The target is bacterial ribosome-binding factor A.

Target sequence: MLGFGYKRAARVGDLILKEISQMILRGEVKDPRISSVVLTGIDLADDLSFARVFFTVMDGDRVNSEDVLAGLESASGFIKRELSKRLHLKKIPNLRFEFDSSLNEGWKIERLLKEVKGE

Starting nanobody, numbered sequentially along the chain: QVQLQESGGGLVQPGGSLRLSCAASGRPLDTGISGWFRQAPGKGREFVASILWLGGLTDYTDSVKGRFTISRDNAKNTMYLQMNNLKPEDTATYYCARRRGGKKFTSADGVDHWGQGTQVTVSS

Folding the sequences together gives this model.
Amino acid sequence: MLGFGYKRAARVGDLILKEISQMILRGEVKDPRISSVVLTGIDLADDLSFARVFFTVMDGDRVNSEDVLAGLESASGFIKRELSKRLHLKKIPNLRFEFDSSLNEGWKIERLLKEVKGE
Amino acid sequence: QVQLQESGGGLVQPGGSLRLSCAASGRPLDTGISGWFRQAPGKGREFVASILWLGGLTDYTDSVKGRFTISRDNAKNTMYLQMNNLKPEDTATYYCARRRGGKKFTSADGVDHWGQGTQVTVSS
Repeated sequence: MLGFGYKRAARVGDLILKEISQMILRGEVKDPRISSVVLTGIDLADDLSFARVFFTVMDGDRVNSEDVLAGLESASGFIKRELSKRLHLKKIPNLRFEFDSSLNEGWKIERLLKEVKGE
Repeated sequence: QVQLQESGGGLVQPGGSLRLSCAASGRPLDTGISGWFRQAPGKGREFVASILWLGGLTDYTDSVKGRFTISRDNAKNTMYLQMNNLKPEDTATYYCARRRGGKKFTSADGVDHWGQGTQVTVSS
């Protein structure tokens, strides 16, 4: 996995972000508050102990990001357990979900999730 | 070490088209936000377009909306910029870039990795 090409934290963070995104897209996280969530980035600490996971919300005009955050926080234990199984990591970082306030405009959301395919 | 390599630049007449490619090696472009910036002579780098890799959400600077299209190919670990109806003011060096974590992508502090750049020149 990790080599001289880039840092372990970046590679593990990429894997974590991908796995959580897939769990949500497949409906595996059972919380109705997160059905519209889209993960946009991750900052994983170099010692792998802690990760900031950034999100935005489809239909942002109609969905309260605080409710989505509460849903993600409520599901955090389940998410961490599933990450442990899927990524075979000895320890899963503590996850903090944060609304991605850097995304303001220009996003075209209506058709993009319909085009997502499982790999 | 992560590397991003642009290609597809060139000289084109006004109204013409070019397709830029950005191939990634080392770290895949399969999560987060990536995009294109450009730098005209004597100016700073300006945001052109971005794509959220998972989900495919896109954003464009106003001056290129309707003319430029960003896309990606996960299998090839490659991002593209299709540039149609090119104008002299599109002349610049074009750079691909990866966003750092949750940083605002429109500033140098928000870019984790830059490509080497490819020149696009639009003149008659």

All structures and effects on binding below come from a prediction model's assessment of the interface, not from measurement.

## Design 1: S34T+K104E

The starting nanobody is the first template. Its S34, in CDR1, has no consistent target contact, while K104, in CDR3, rests against target S102.

By the model, the mutant is much less likely to bind. T34 makes no consistent contact either, and E104 still meets S102, so the contacts don't explain the drop. Neither mutation is kept.

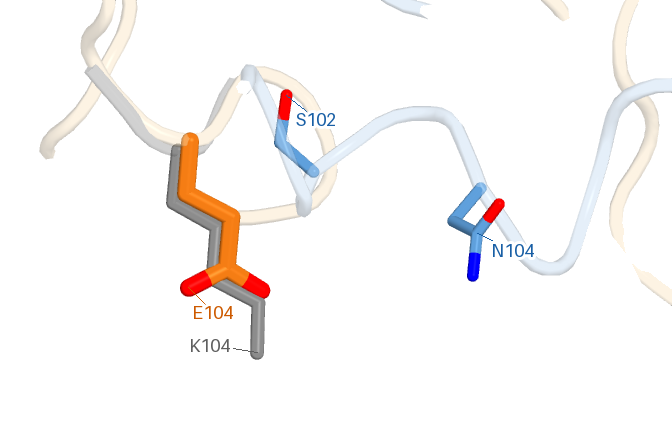
K104E beside target S102 and N104, with the old side chain in gray, the new one in orange and target residues in blue. Only one of the repeated predictions is pictured each time, with dashes for its possible hydrogen bonds; a bond that most other predictions lack is treated as absent in the text.

## Design 2: L54F+G101R

L54 in CDR2 grazes target K18, S21 and V38. G101 in CDR3 lightly touches target G41, I42, D43 and F54.

Predicted binding becomes far less likely, and the model cannot place the nanobody reliably. Both side chains grow where the target is already close, so crowding is a plausible cause.

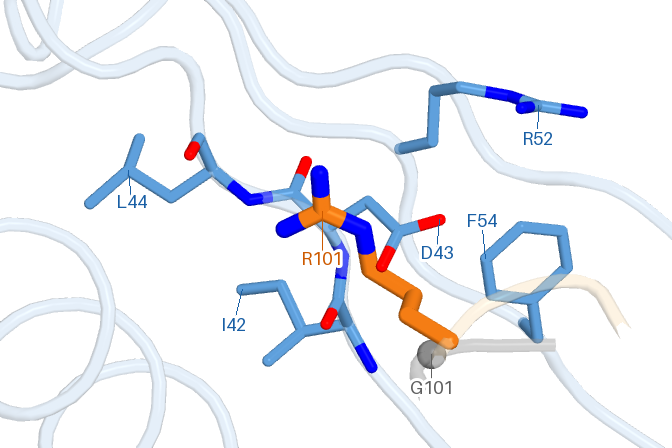
G101R, with the variant laid onto the earlier pose, near target I42, D43, L44, R52 and F54.

## Design 3: T31I+R99G

T31 in CDR1 leans on target K18. R99 in CDR3 forms a salt bridge with target D100 and hydrogen bonds to S102 and the T40 backbone.

The model finds this pair much less likely to bind and gives no dependable pose. Glycine cannot replace any of the arginine's side-chain interactions, which makes R99G the natural suspect, though T31I may contribute.

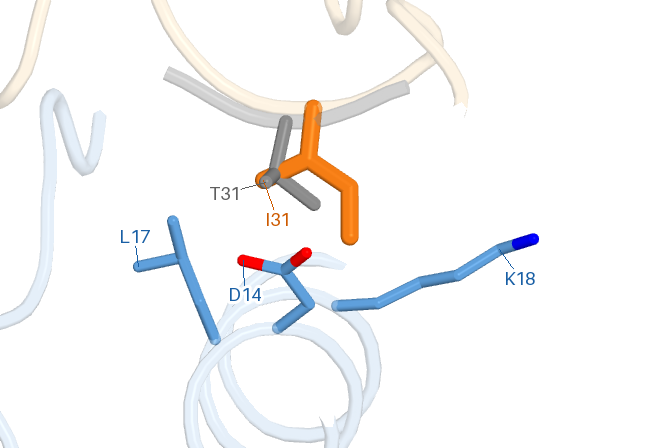
T31I next to target D14, L17 and K18.

## Design 4: P28Q+K104N

P28 in CDR1 only brushes target Y6, and K104 lies against target S102.

Binding is far less likely by the model, with the pose left uncertain. Proline restricts the backbone, so its removal may loosen CDR1, but that effect can't be separated from K104N.

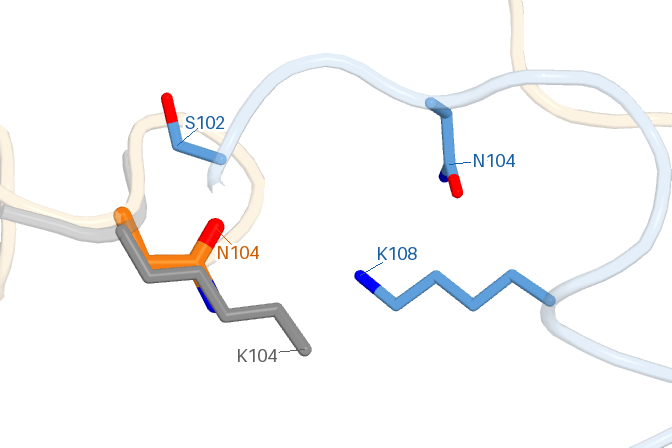
K104N near target S102, N104 and K108.

## Design 5: G32D+L52F

G32 in CDR1 makes slight contact with target L17 and T40. L52 in CDR2 sits against T40 too.

This design is predicted to be much less likely to bind, and no convincing complex emerges. A charge beside the hydrophobic L17 and a ring beside T40 could each be hard to accommodate.

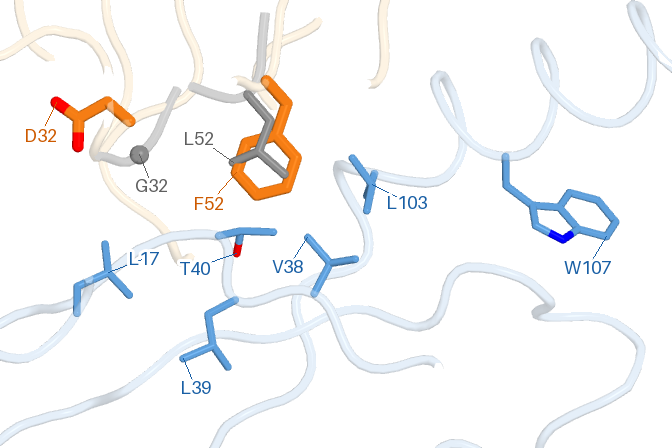
G32D+L52F among target L17, V38, L39, T40, L103 and W107.

## Design 6: G101P+K104E

Both mutations fall in CDR3, where G101 skims target G41, I42, D43 and F54, and K104 touches target S102.

By the model, this version is more likely to bind, and it becomes the template. P101 nestles against G41, I42 and F54, while E104 retains the S102 contact. Elsewhere, binder D30 gains packing against target K18, and binder L54 against L17 and K18.

Proline probably supplies a compact nonpolar surface while stiffening the loop. It is the likelier contributor, since K104E also appears in the unfavorable design 1, but neither mutation is tested alone.

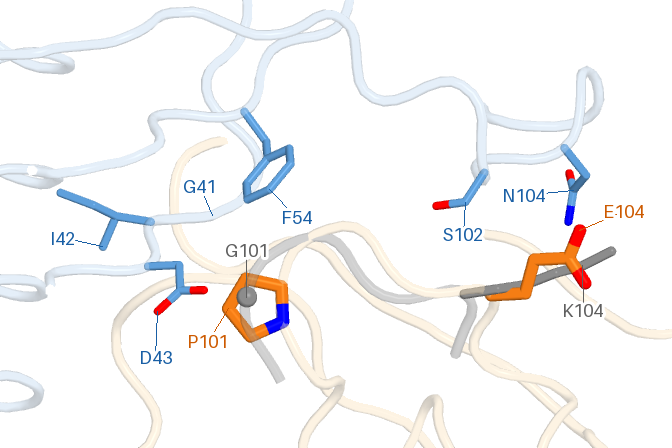
G101P+K104E with target G41, I42, D43, F54, S102 and N104.

## Design 7: G55L+R99D

G55 in CDR2 has a glancing contact with target E115. In the current template, R99 pairs with target D100 and hydrogen bonds to S102.

The predicted chance of binding falls sharply. L55 gains contact with target L25 and V38, but D99 merely grazes T40. Binder R27, I33 and L54 also lose their contacts with target A10, W107 and L17, respectively.

An acid now replaces the partner of the acidic D100. Together with design 3, this suggests that the arginine is an anchor.

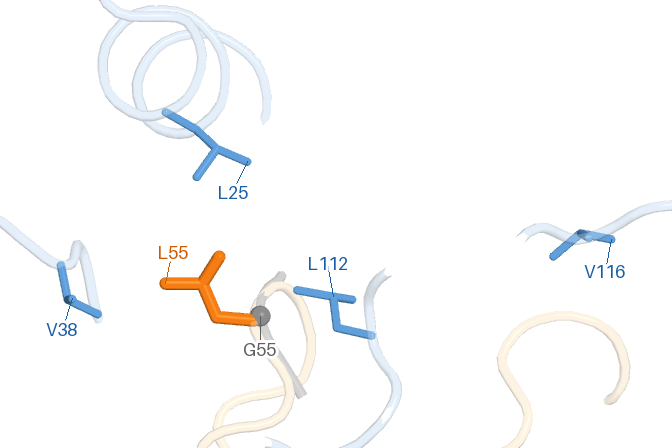
G55L near target L25, V38, L112 and V116.

## Design 8: T31S+I33V

These mutations each trim one carbon from CDR1. T31 hydrogen bonds to target D14 and contacts D14 and K18, while I33 lies against target L103 and W107.

The model rates the result about as likely to bind as the template, which stays. Both smaller residues touch the target only faintly, and binder R27 and L54 lose contact with target A10 and L17. New interactions may compensate: binder L52 reaches target V38, and the binder G102 backbone hydrogen bonds to target S102.

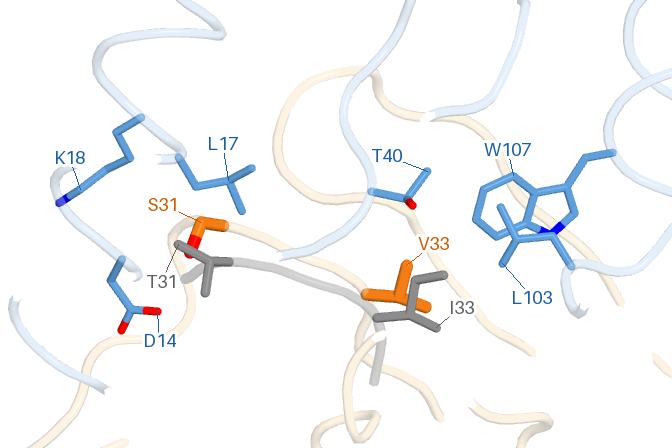
T31S+I33V with target D14, L17, K18, T40, L103 and W107.

## Design 9: T31N+L54I

T31 and L54 face the same target helix, T31 at D14 and K18, and L54 at L17 and K18.

Binding becomes more likely according to the model, so both mutations join G101P+K104E in the template. N31 preserves the D14 hydrogen bond and contacts D14, L17 and K18. I54 trades L17 for S21 while keeping K18, and binder L52 picks up target V38.

The two residues seem to share the helix surface more effectively, with the amide serving D14 and the branched side chain sitting a turn further along. The gain belongs to the pair.

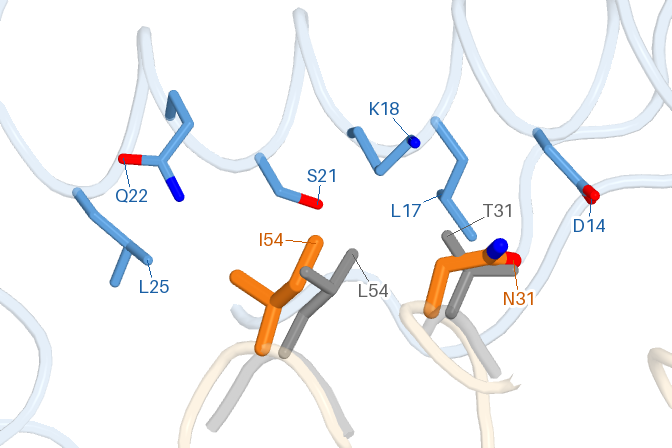
T31N+L54I along target D14, L17, K18, S21, Q22 and L25.

## Design 10: G56R+P101L

G56 in CDR2 has no regular partner on the target. P101 fits against target G41, I42 and F54.

The model considers this design less likely to bind, and the pose shifts. L101 keeps those contacts and adds D43, while R56 skims target L25, V38 and M58. Binder N31 and G32 gain hydrogen bonds to the target backbone, and binder W53 reaches L17, but N31 loses its packing against D14 and L52 loses V38.

The extra contacts may not repay the altered fit or the loss of proline's rigidity. The template stays.

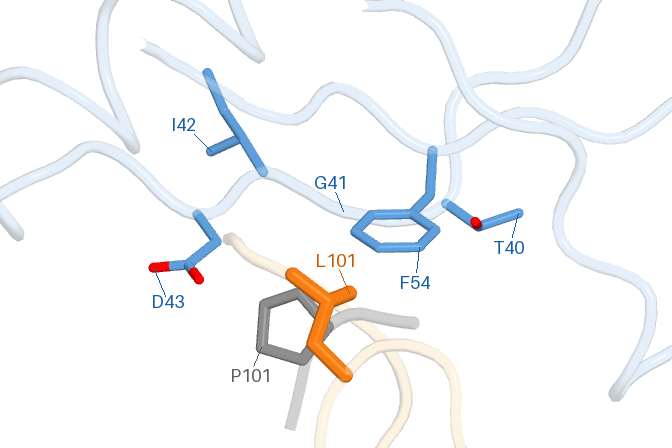
P101L against target T40, G41, I42, D43 and F54.

## Design 11: G32Y+L52K

G32 lies just within reach of target L17 and T40. L52 now contacts target V38, T40 and W107.

Here the model judges binding much less likely and cannot settle on a pose. Tyrosine may overfill the space at 32, and lysine brings a charge to a largely nonpolar patch. As in design 5, both positions change together, so either could be responsible.

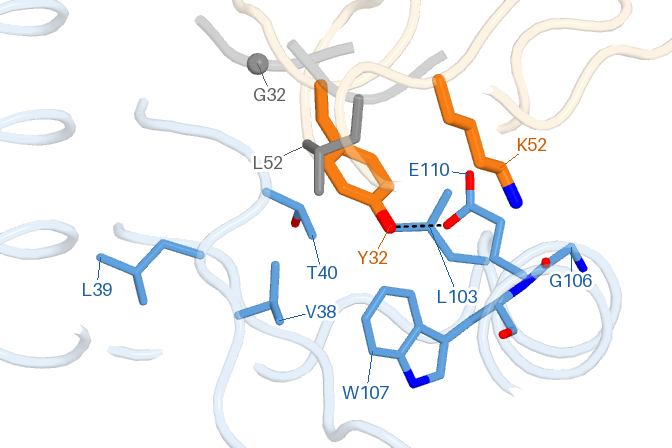
G32Y+L52K near target V38, L39, T40, L103, G106, W107 and E110.

## Design 12: R27M+D59H

R27 in CDR1 lies against target Y6 and forms a salt bridge with D14. D59 in CDR2 hydrogen bonds to target N104 and touches W107.

The mutant comes out far less likely to bind in the prediction. M27 hardly reaches Y6, and H59 contacts G106 and W107 without the hydrogen bond. Binder R98 forms a new salt bridge with D14, but that apparently cannot offset losing two polar interactions.

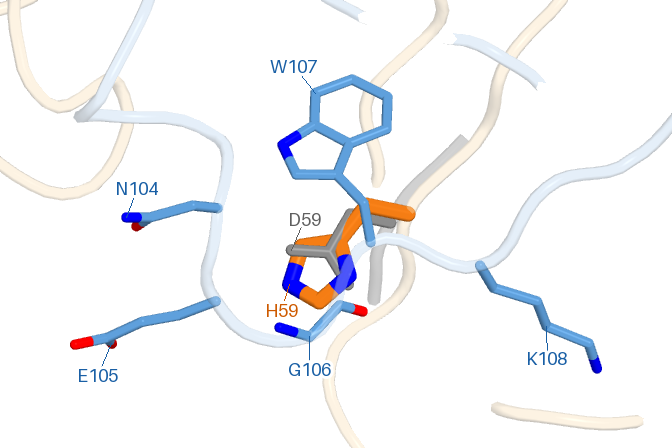
D59H beside target N104, E105, G106, W107 and K108.

## Design 13: G32S+D59N

These are modest substitutions at G32, which brushes target L17 and T40, and D59, which engages target N104 and W107.

By the model, binding is much less likely. Neither S32 nor N59 holds a consistent contact, and binder D30 and I54 stop packing against target K18.

All three replacements of G32 fare badly, suggesting a need for glycine's small size or backbone freedom. The charge of D59 may matter too, though every test at either position includes a second mutation.

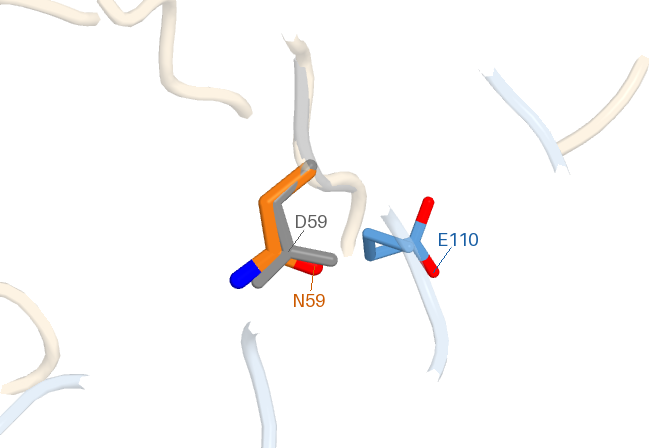
D59N near target E110, with the old binder laid onto the new pose.

## Design 14: N31K+I54Y

N31 hydrogen bonds to target D14 and touches L17 and K18, while I54 rests on K18 and S21.

The modelled likelihood of binding drops steeply. K31 still contacts D14 and K18 but loses the hydrogen bond and L17, and Y54 keeps the partners I54 had. Binder R99 gains a hydrogen bond to the target T40 backbone, but binder D30 loses its salt bridge and packing with K18.

A lysine next to K18 may disturb that pairing. The ring may also be too bulky, consistent with L54F in design 2.

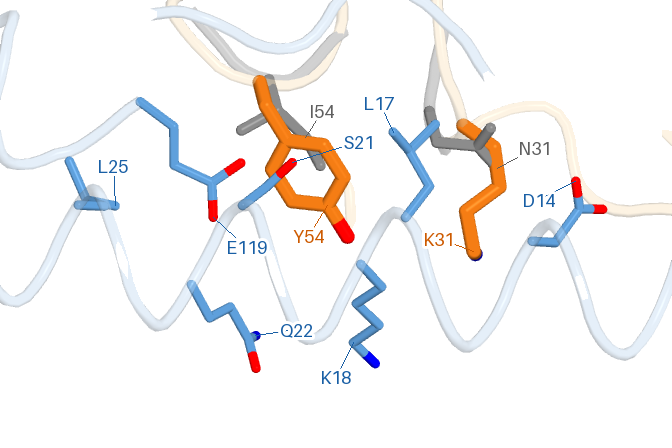
N31K+I54Y with target D14, L17, K18, S21, Q22, L25 and E119.

## Design 15: R27L+G56R

R27 contacts target Y6 and pairs with D14, whereas G56 has no lasting target contact.

The model calls this combination much less likely to bind. L27 only grazes Y6, and R56 finds no regular partner. As with methionine in design 12, a neutral residue forfeits the salt bridge. That is a plausible cause, although G56R also appears in the unfavorable design 10.

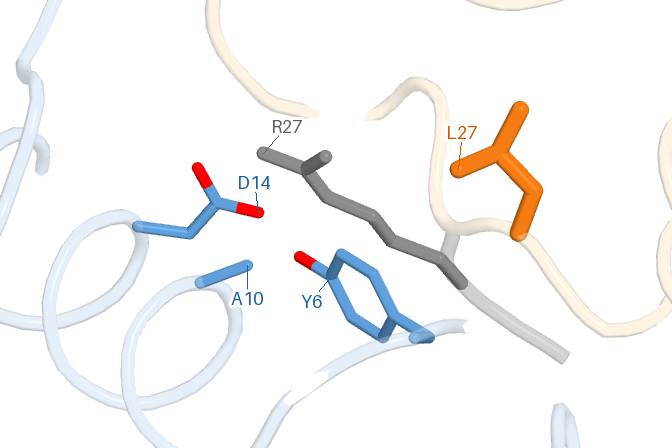
R27L near target Y6, A10 and D14.

## What this target wants

The best overall is design 9, carrying T31N+L54I+G101P+K104E. By the model, it is far more likely to bind than the starting nanobody, and its interface is predicted with confidence.

Final sequence: QVQLQESGGGLVQPGGSLRLSCAASGRPLDNGISGWFRQAPGKGREFVASILWIGGLTDYTDSVKGRFTISRDNAKNTMYLQMNNLKPEDTATYYCARRRPGKEFTSADGVDHWGQGTQVTVSS

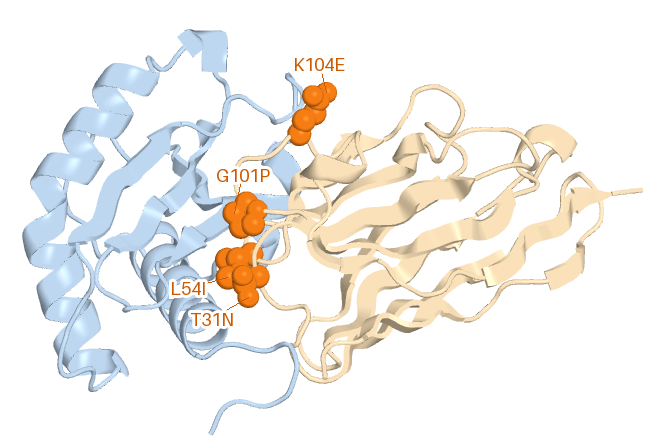
The final complex, with the target in pale blue, the binder in pale orange and side chains that differ from the start as orange spheres.

Along the target's D14–S21 helix, the predictions favor complementary polar groups: binder R27 and N31 for D14, and D30 for K18, even though D30 also lies near the like-charged D14. A mid-sized aliphatic residue, I54, covers K18 and S21.

On the target's strand surface and nearby W107, they favor compact nonpolar side chains. Binder P101 meets G41, I42 and F54, while I33 and L52 share T40 and W107. Around the target's D100–N104 loop, they favor binder R99 for D100 and S102, and D59 for N104. Binder E104 is carried along without clear evidence of its own benefit.

The predictions argue against replacing binder R27, R99, D59 or G32, putting rings at 52 or 54, and putting lysine at 31 or 52. Because the mutations all come in pairs, these single-position preferences remain inferences.